Interviewer: The starting design is a nanobody against a bacterial ABM domain-containing protein.

Target sequence: MSIWVILKSQVKSEKYDDLMGFLEKNLPRVRSFPGCFGVSVQRSSDDRTMLFQERWLSRSHHESYLESISQNGVMEALAGFLEKPPEILYLEDVDI

Starting nanobody: EVQLVESGGGLVQAGGSLRLSCVASGIDRDLTYMAWYRQPPGNERDWVATIFMSAELYADSVKGRFTVSRDNAKNTLYLQMNSLEPEDTATYYCWDLDENIWGQGTLVTVSS

Modelled complex:
Amino acid sequence: MSIWVILKSQVKSEKYDDLMGFLEKNLPRVRSFPGCFGVSVQRSSDDRTMLFQERWLSRSHHESYLESISQNGVMEALAGFLEKPPEILYLEDVDI
Amino acid sequence: EVQLVESGGGLVQAGGSLRLSCVASGIDRDLTYMAWYRQPPGNERDWVATIFMSAELYADSVKGRFTVSRDNAKNTLYLQMNSLEPEDTATYYCWDLDENIWGQGTLVTVSS
């Protein structure tokens, strides 16, 4: 059963364009990582909030991705664009 | 049920050090997503530091002075605070991102 993974981030005020460049380079890596079914990115109108809506085969697959980027410095680089680390939610579909 | 209990707060002079502890009970897993926040008097909670898998992340205001660490065998998250300044005065909270639960907090007062 695949899951939704929602990441909510607060972007540092003058870092939005730099973050966009970072994401253009790095999103293909997450989209091709084993178990990733897709990633879409949304922003608030004032560019202060960025939302990543992701579909993954399982939480374990997403955690494998997180471990990979925690060890190779990508997570630390991403955090440099943000006021604080992203909030992460693991969500299942509700059949209604 | 996961519960978080902070300790180690107190009164310290500027330039001093304190080590905060957050003991997590009811956890049968490693502490992989844990954070420290602080609430200065009359203000909102501010992020301080996070353990995020293998990464340790810090707010700009505490980088180089504070160190977050964990001991999974003791289910304990630590915050080592050095070179304390009066603006570090706050109630410090431990947060488990996985369970979305907070501790009750421990007060740190830094006198000039």

With residues numbered sequentially along each chain, rather than by an antibody scheme, how does it sit?

Designer: Every structure and outcome here is computed, and none is measured. The binder's CDR2 lies against the target's helices: F52 touches L66, M75 and strand residue I88, M53 meets E63 and L66, and S54 hydrogen-bonds to E67. The binder's W47, T50 and L57 gather around the target's loop residue P85. Salt bridges join binder D60 to target K12 and binder D98 to target R59.

Interviewer: What does the binder substitution M53->F in CDR2 do?

Designer: Predicted binding is greatly improved. Like methionine, phenylalanine touches the target's E63 and L66, but it also reaches E67. A broad, rigid ring probably covers this helical surface better, lying against leucine and the carbon portions of the glutamates. Nearby, binder S54 trades its hydrogen bond with E67 for bonds with target S70. This becomes the parent sequence.

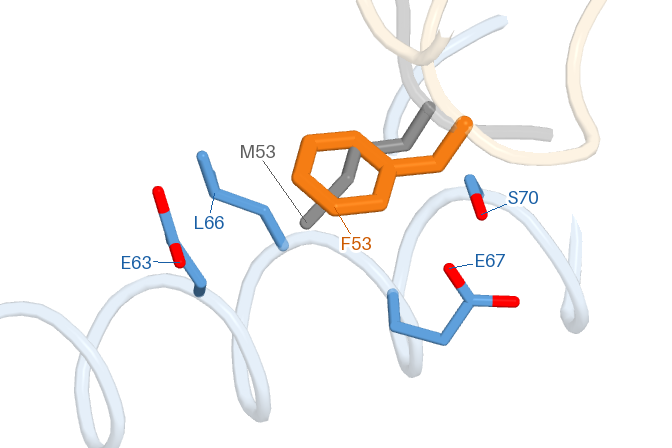
M53->F, with the old side chain gray, the new one orange, and target residues E63, L66, E67 and S70 blue. Here and below, any dashes link polar atoms that lie close in one sampled model; the text counts only contacts that most of the models share.

Interviewer: Next, T50->P together with F53->M?

Designer: The predicted effect is strongly negative. The binder cannot be placed reliably, so its new contacts are unknown. The ring at 53 is gone, and proline, replacing a threonine that touches target P85, may strain the backbone. The two effects cannot be separated.

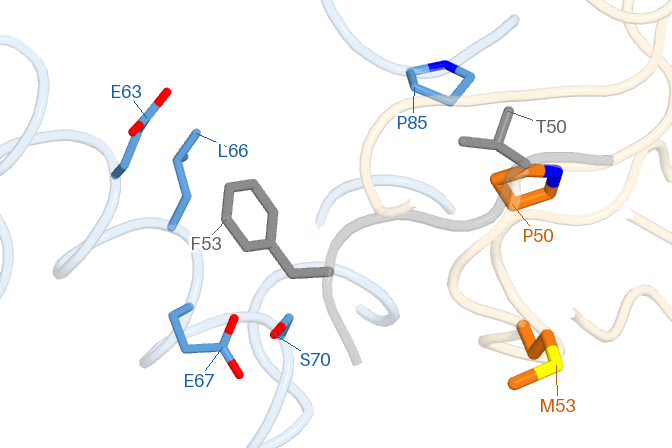
T50->P and F53->M overlaid on the parent's pose, with target E63, L66, E67, S70 and P85.

Interviewer: How about L57->I in CDR2 and L97->I in CDR3?

Designer: They are expected to reduce affinity sharply, and no dependable binding arrangement emerges. In the parent, L57 rests against the target's M75, E76, A79 and P85, while L97 only grazes I88. Isoleucine is similarly hydrophobic but branches nearer the backbone, so shape may matter at either position.

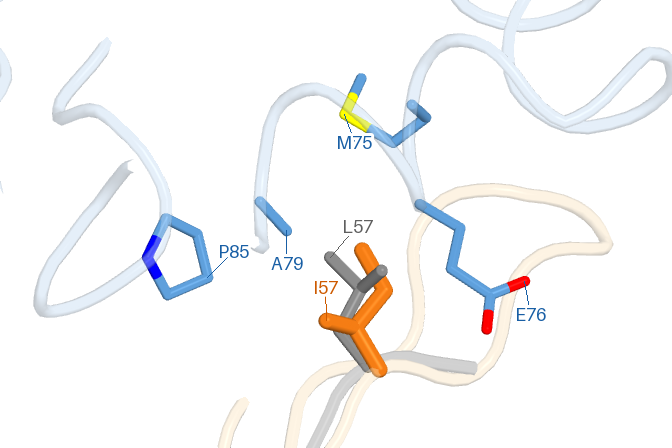
L57->I beside target M75, E76, A79 and P85.

Interviewer: And S54->L alone?

Designer: Predicted binding is reduced. Leucine keeps a backbone hydrogen bond to target S70 and touches S70 and Q71, but loses serine's other bonds there. Binder Y33 also loses its hydrogen bond to the backbone of target P86. A bulky hydrophobic group may sit poorly at this polar spot and shift its neighbours.

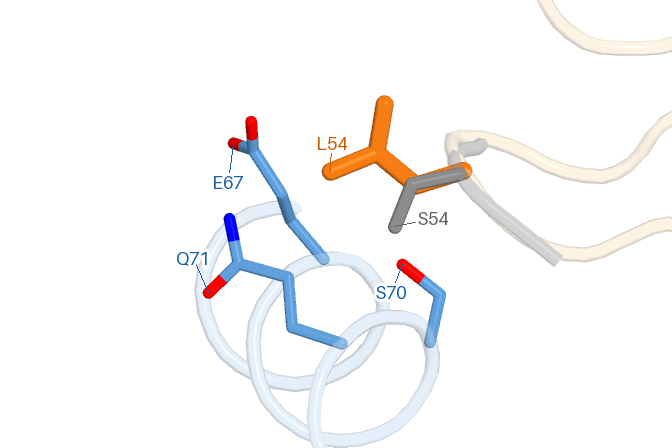
S54->L with target E67, S70 and Q71.

Interviewer: What happens with F53->S?

Designer: This has a large negative predicted effect. The ring's contacts with target E63, L66 and E67 vanish, serine finds no lasting partner, and the binder adopts another pose. As a lone substitution, it suggests that a large side chain here helps anchor the interface.

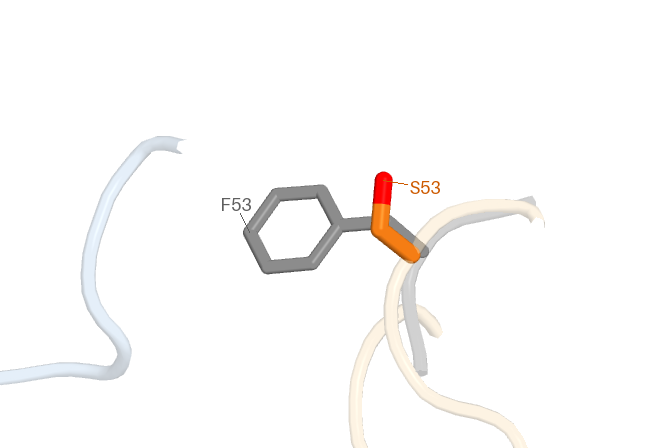
F53->S with the old binder overlaid on the new pose and no target residue close enough to draw.

Interviewer: Suppose T50->F comes with F53->N?

Designer: Predicted binding is much reduced, and the binder's placement becomes uncertain. Asparagine offers little hydrophobic surface to target L66, and phenylalanine may crowd the space threonine occupies beside target P85. Either could be responsible.

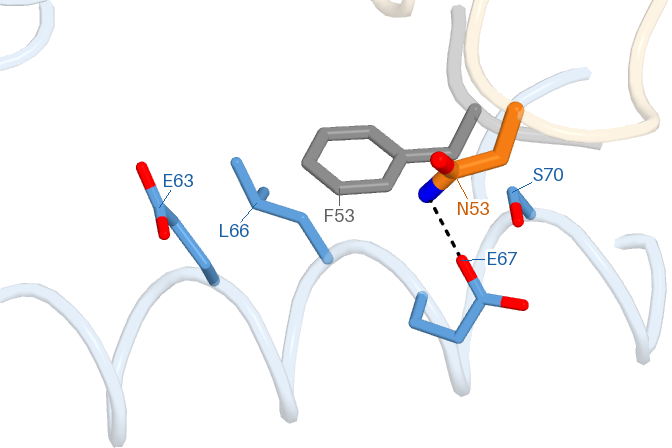
F53->N near target E63, L66, E67 and S70.

Interviewer: What about Y33->W in CDR1 with F52->N?

Designer: The pair is expected to reduce affinity greatly. In the parent, Y33 hydrogen-bonds to the target's P86 backbone and leans on I88, while F52 touches L66, S70 and M75. Tryptophan lacks tyrosine's hydroxyl and asparagine is small and polar, but without a trustworthy pose these explanations remain guesses.

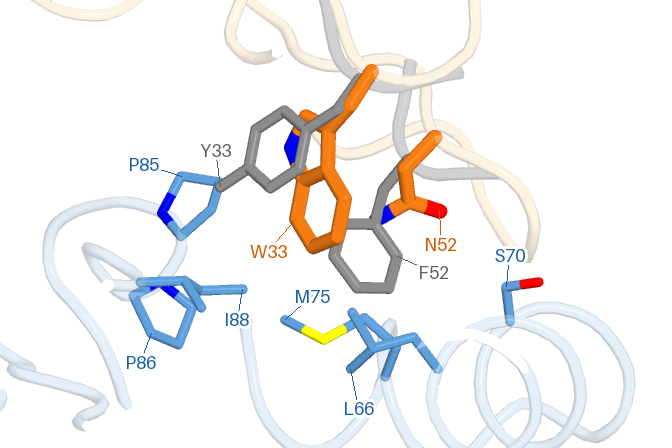
Y33->W and F52->N overlaid on the parent's pose, with target L66, S70, M75, P85, P86 and I88.

Interviewer: The next step combines Y33->H, T50->D and S54->A. How does it fare?

Designer: The predicted effect is negative. Histidine loses tyrosine's hold on target P86 and I88. Aspartate still touches P85, though it puts a charge against a nonpolar ring. Alanine keeps a backbone bond to target S70 but has no hydroxyl. Binder L57 also slips away from target M75 and P85, so the cost may be shared.

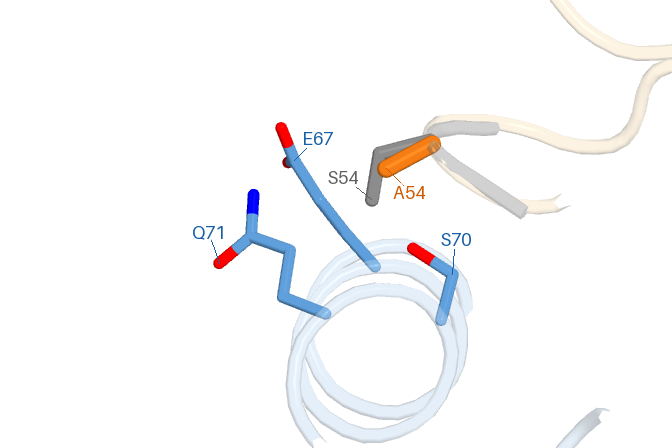
S54->A next to target E67, S70 and Q71.

Interviewer: And F53->H, S54->A and L57->M together?

Designer: Their predicted effect is strongly negative, with no reliable pose to inspect. Histidine offers the target's L66 a smaller, more polar ring, alanine removes a hydroxyl near S70, and methionine puts a more flexible chain near A79 and P85. None can be singled out.

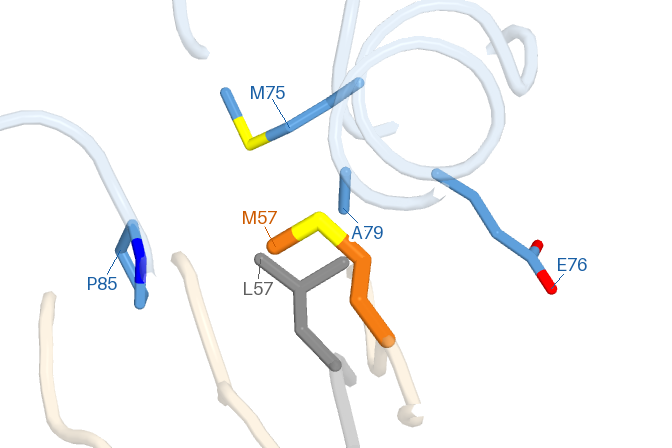
L57->M with target M75, E76, A79 and P85.

Interviewer: In CDR1, what do D28->T and T32->K do?

Designer: They are expected to enhance affinity. Neither original residue holds a steady contact, and neither does T28, but K32 forms a salt bridge with target E63. Adding a positive charge and removing a negative one plausibly suits this acidic stretch of helix, though their contributions are not separated. Both enter the parent sequence.

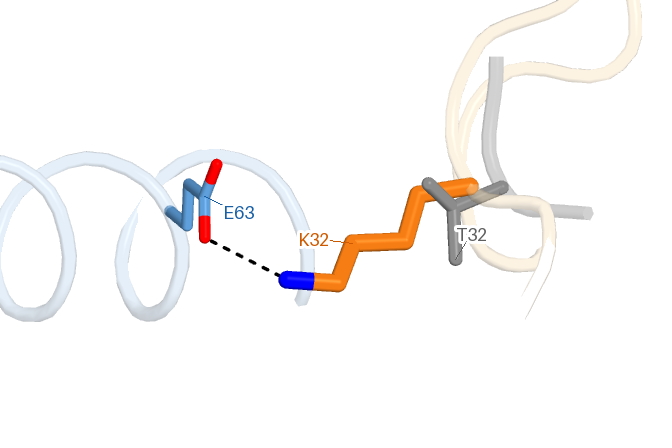
T32->K and target E63.

Interviewer: From there, K32->P, F52->M and L97->N?

Designer: Predicted binding is improved. Proline gives up the salt bridge to target E63, but binder R29 takes it over. M52 retains only M75 among phenylalanine's target partners. N97 hydrogen-bonds to the backbone of target I88, which leucine merely brushed, and an amide suits an exposed strand backbone. Binder Y37 and A55 also gain contacts with target K84 and M75, respectively. Credit belongs to the combination, which becomes the parent sequence.

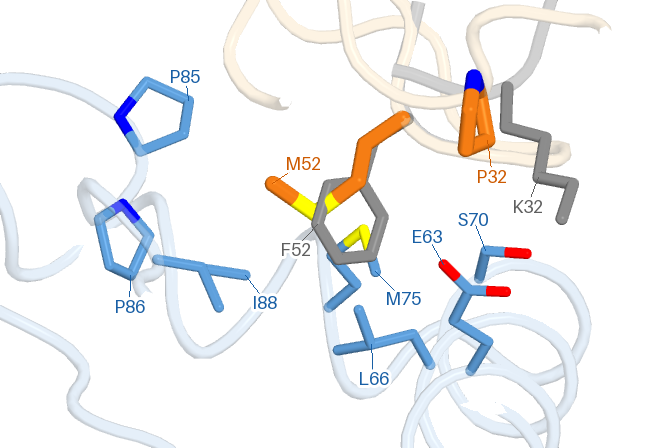
F52->M and K32->P with target E63, L66, S70, M75, P85, P86 and I88.

Interviewer: What follows from R29->Q with M52->W?

Designer: The predicted effect is negative. Tryptophan extends beyond target M75 to L66, P85, P86 and I88, while glutamine loses the salt bridge to E63, along with arginine's proximity to the like-charged target R59. The lost bridge may outweigh the wider contact, or the large ring may fit awkwardly.

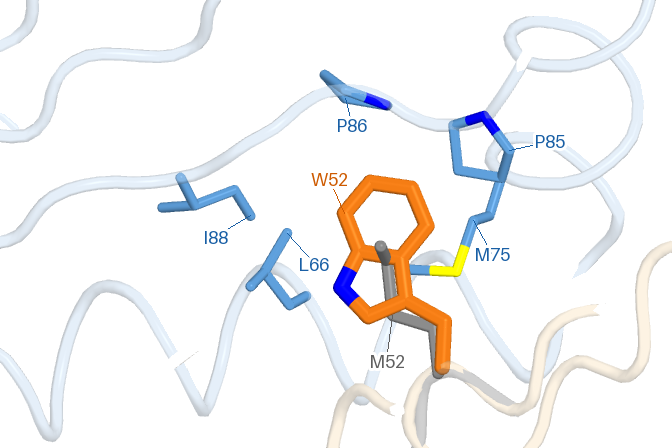
M52->W among target L66, M75, P85, P86 and I88.

Interviewer: And M52->L by itself?

Designer: Predicted binding is essentially unchanged. Leucine still touches target M75 and adds a backbone hydrogen bond to S70, while binder A55 loses touch with M75. Either medium-sized hydrophobic residue seems to serve, and the parent keeps methionine.

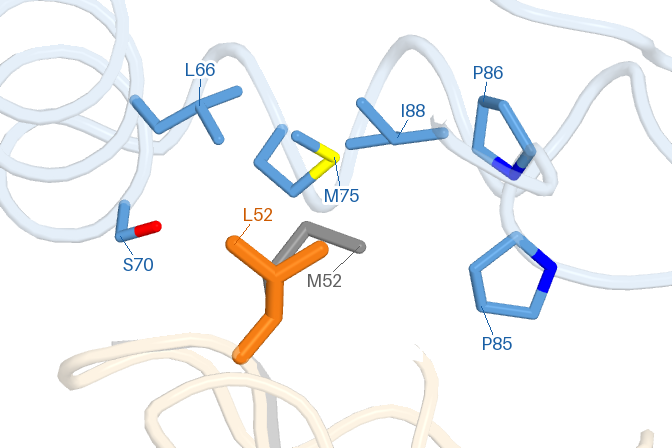
M52->L with target L66, S70, M75, P85, P86 and I88.

Interviewer: What does A55->V do in CDR2?

Designer: It is expected to reduce affinity. Valine keeps alanine's contacts with target S70 and M75 and adds E76, while neighbouring binder S54 rearranges its bonding to S70. The contacts alone do not explain the loss, though a branched side chain may crowd this turn.

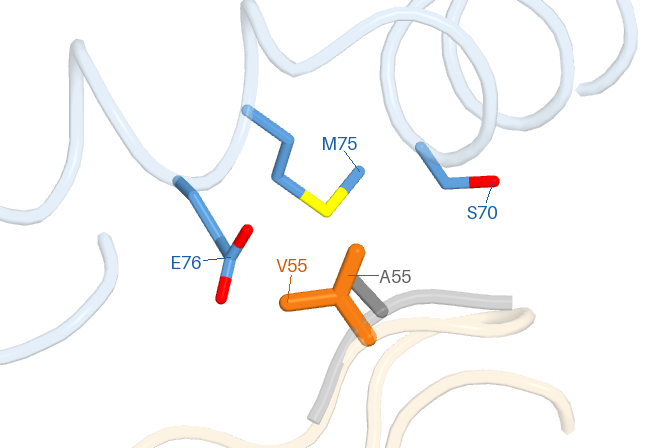
A55->V beside target S70, M75 and E76.

Interviewer: Over in CDR3, N100->A?

Designer: The predicted effect is neutral. Asparagine only skims target E87, and alanine has no lasting contact, so this peripheral position appears to contribute little. The parent retains N100.

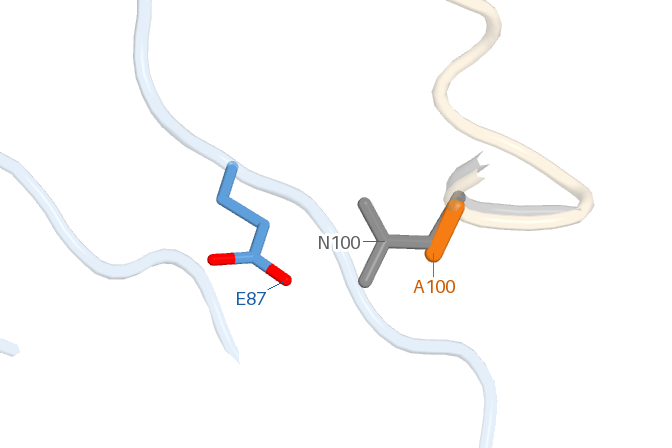
N100->A near target E87.

Interviewer: How does F53->M fare alongside N97->F?

Designer: Predicted binding is greatly reduced. The binder moves to a different pose, where M53 has no steady partner and F97 lies against the target's M75, L78, A79, L82, K84 and P85. That hydrophobic contact apparently cannot compensate for losing both the ring at 53 and the hydrogen bond to the target's I88 backbone.

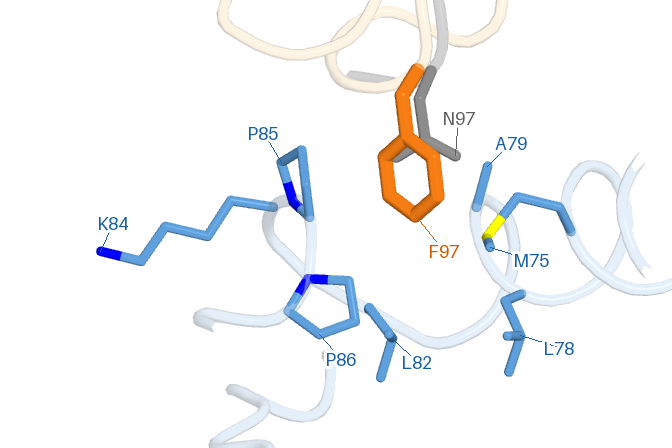
N97->F with the old binder overlaid on the new pose, showing target M75, L78, A79, L82, K84, P85 and P86.

Interviewer: What about S54->A on its own?

Designer: It leaves predicted binding about the same. Alanine, like serine, touches target S70 and hydrogen-bonds to it through the backbone. The hydroxyl seems dispensable in this parent, which, together with the earlier leucine result, suggests that small size matters more. Serine stays.

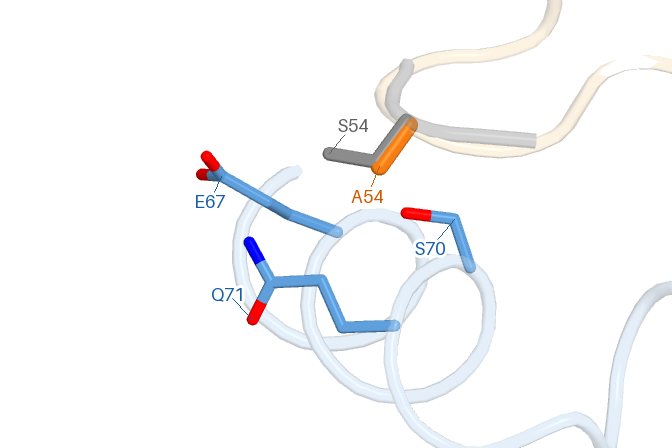
S54->A alongside target E67, S70 and Q71.

Interviewer: And R29->Y, M52->T and S54->T in one step?

Designer: A large negative effect is predicted, and the binding geometry is left unresolved. Tyrosine cannot replace arginine's salt bridge to target E63. The threonines shorten the side chain facing target M75 and add branching beside S70. Any of these may contribute.

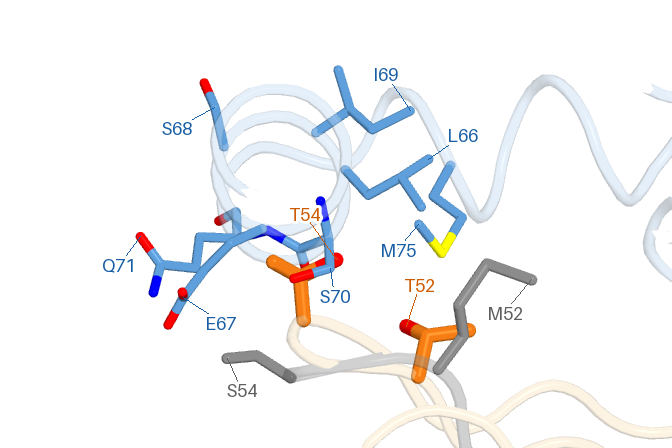
S54->T and M52->T overlaid on the parent's pose, with target L66 through Q71 and M75.

Interviewer: What does Y33->R do?

Designer: Predicted binding is reduced. Arginine forms a salt bridge with target E63 and a hydrogen bond with Y90, but approaches the positive R59 and abandons tyrosine's contacts with P86 and I88. Binder N97 loses its bond to the I88 backbone, and binder Y37 leaves target K84. Tyrosine probably helps seat this whole side of the interface.

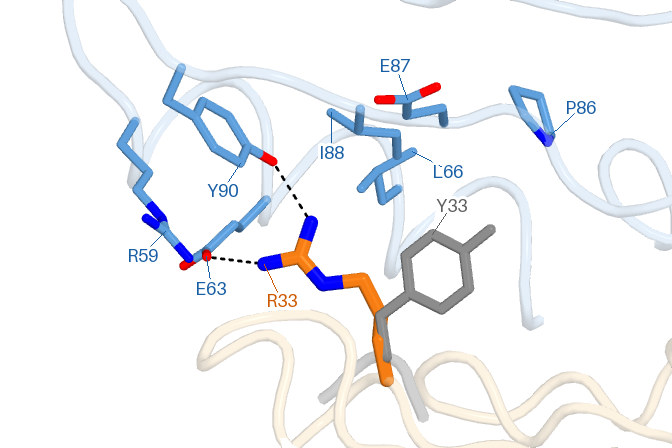
Y33->R with target R59, E63, L66, P86, E87, I88 and Y90.

Interviewer: Which design comes out best overall?

Designer: The parent sequence carrying D28->T, T32->P, F52->M, M53->F and L97->N. Its predicted binding is greatly improved over the start, and its interface is modelled with confidence.

Final nanobody: EVQLVESGGGLVQAGGSLRLSCVASGITRDLPYMAWYRQPPGNERDWVATIMFSAELYADSVKGRFTVSRDNAKNTLYLQMNSLEPEDTATYYCWDNDENIWGQGTLVTVSS

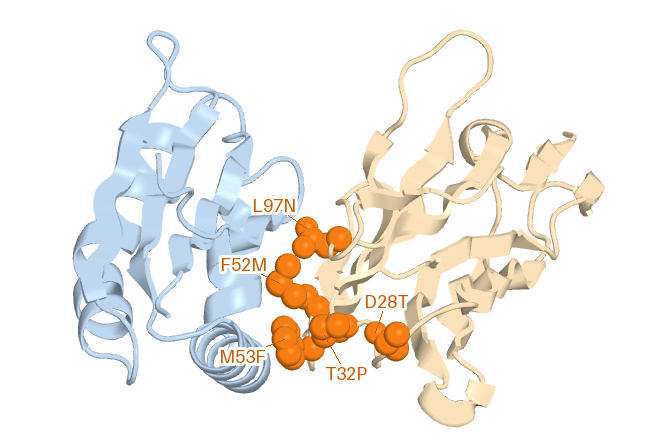
The whole final complex, with the target pale blue, the binder pale orange, and side chains that differ from the start as orange spheres.

Interviewer: So what does this target want from a binder?

Designer: The predictions favor phenylalanine at binder position 53 against the target's E63, L66 and E67, and methionine or leucine at 52 against M75. They favor small residues at 54 and 55 beside target S70, and tyrosine at 33 to engage the P86 backbone and I88. The best design also keeps W47, T50 and L57 around target P85, uses N97 to bond to the I88 backbone, and pairs binder R29, D60 and D98 with target E63, K12 and R59, respectively, although these are not tested singly.

The predictions argue against a small polar residue at 53, extra bulk at 54 or 55, and trading Y33 for a charge. Touching more of the target is not enough: added contacts tend to fare poorly when they come at the expense of those that seat the binder.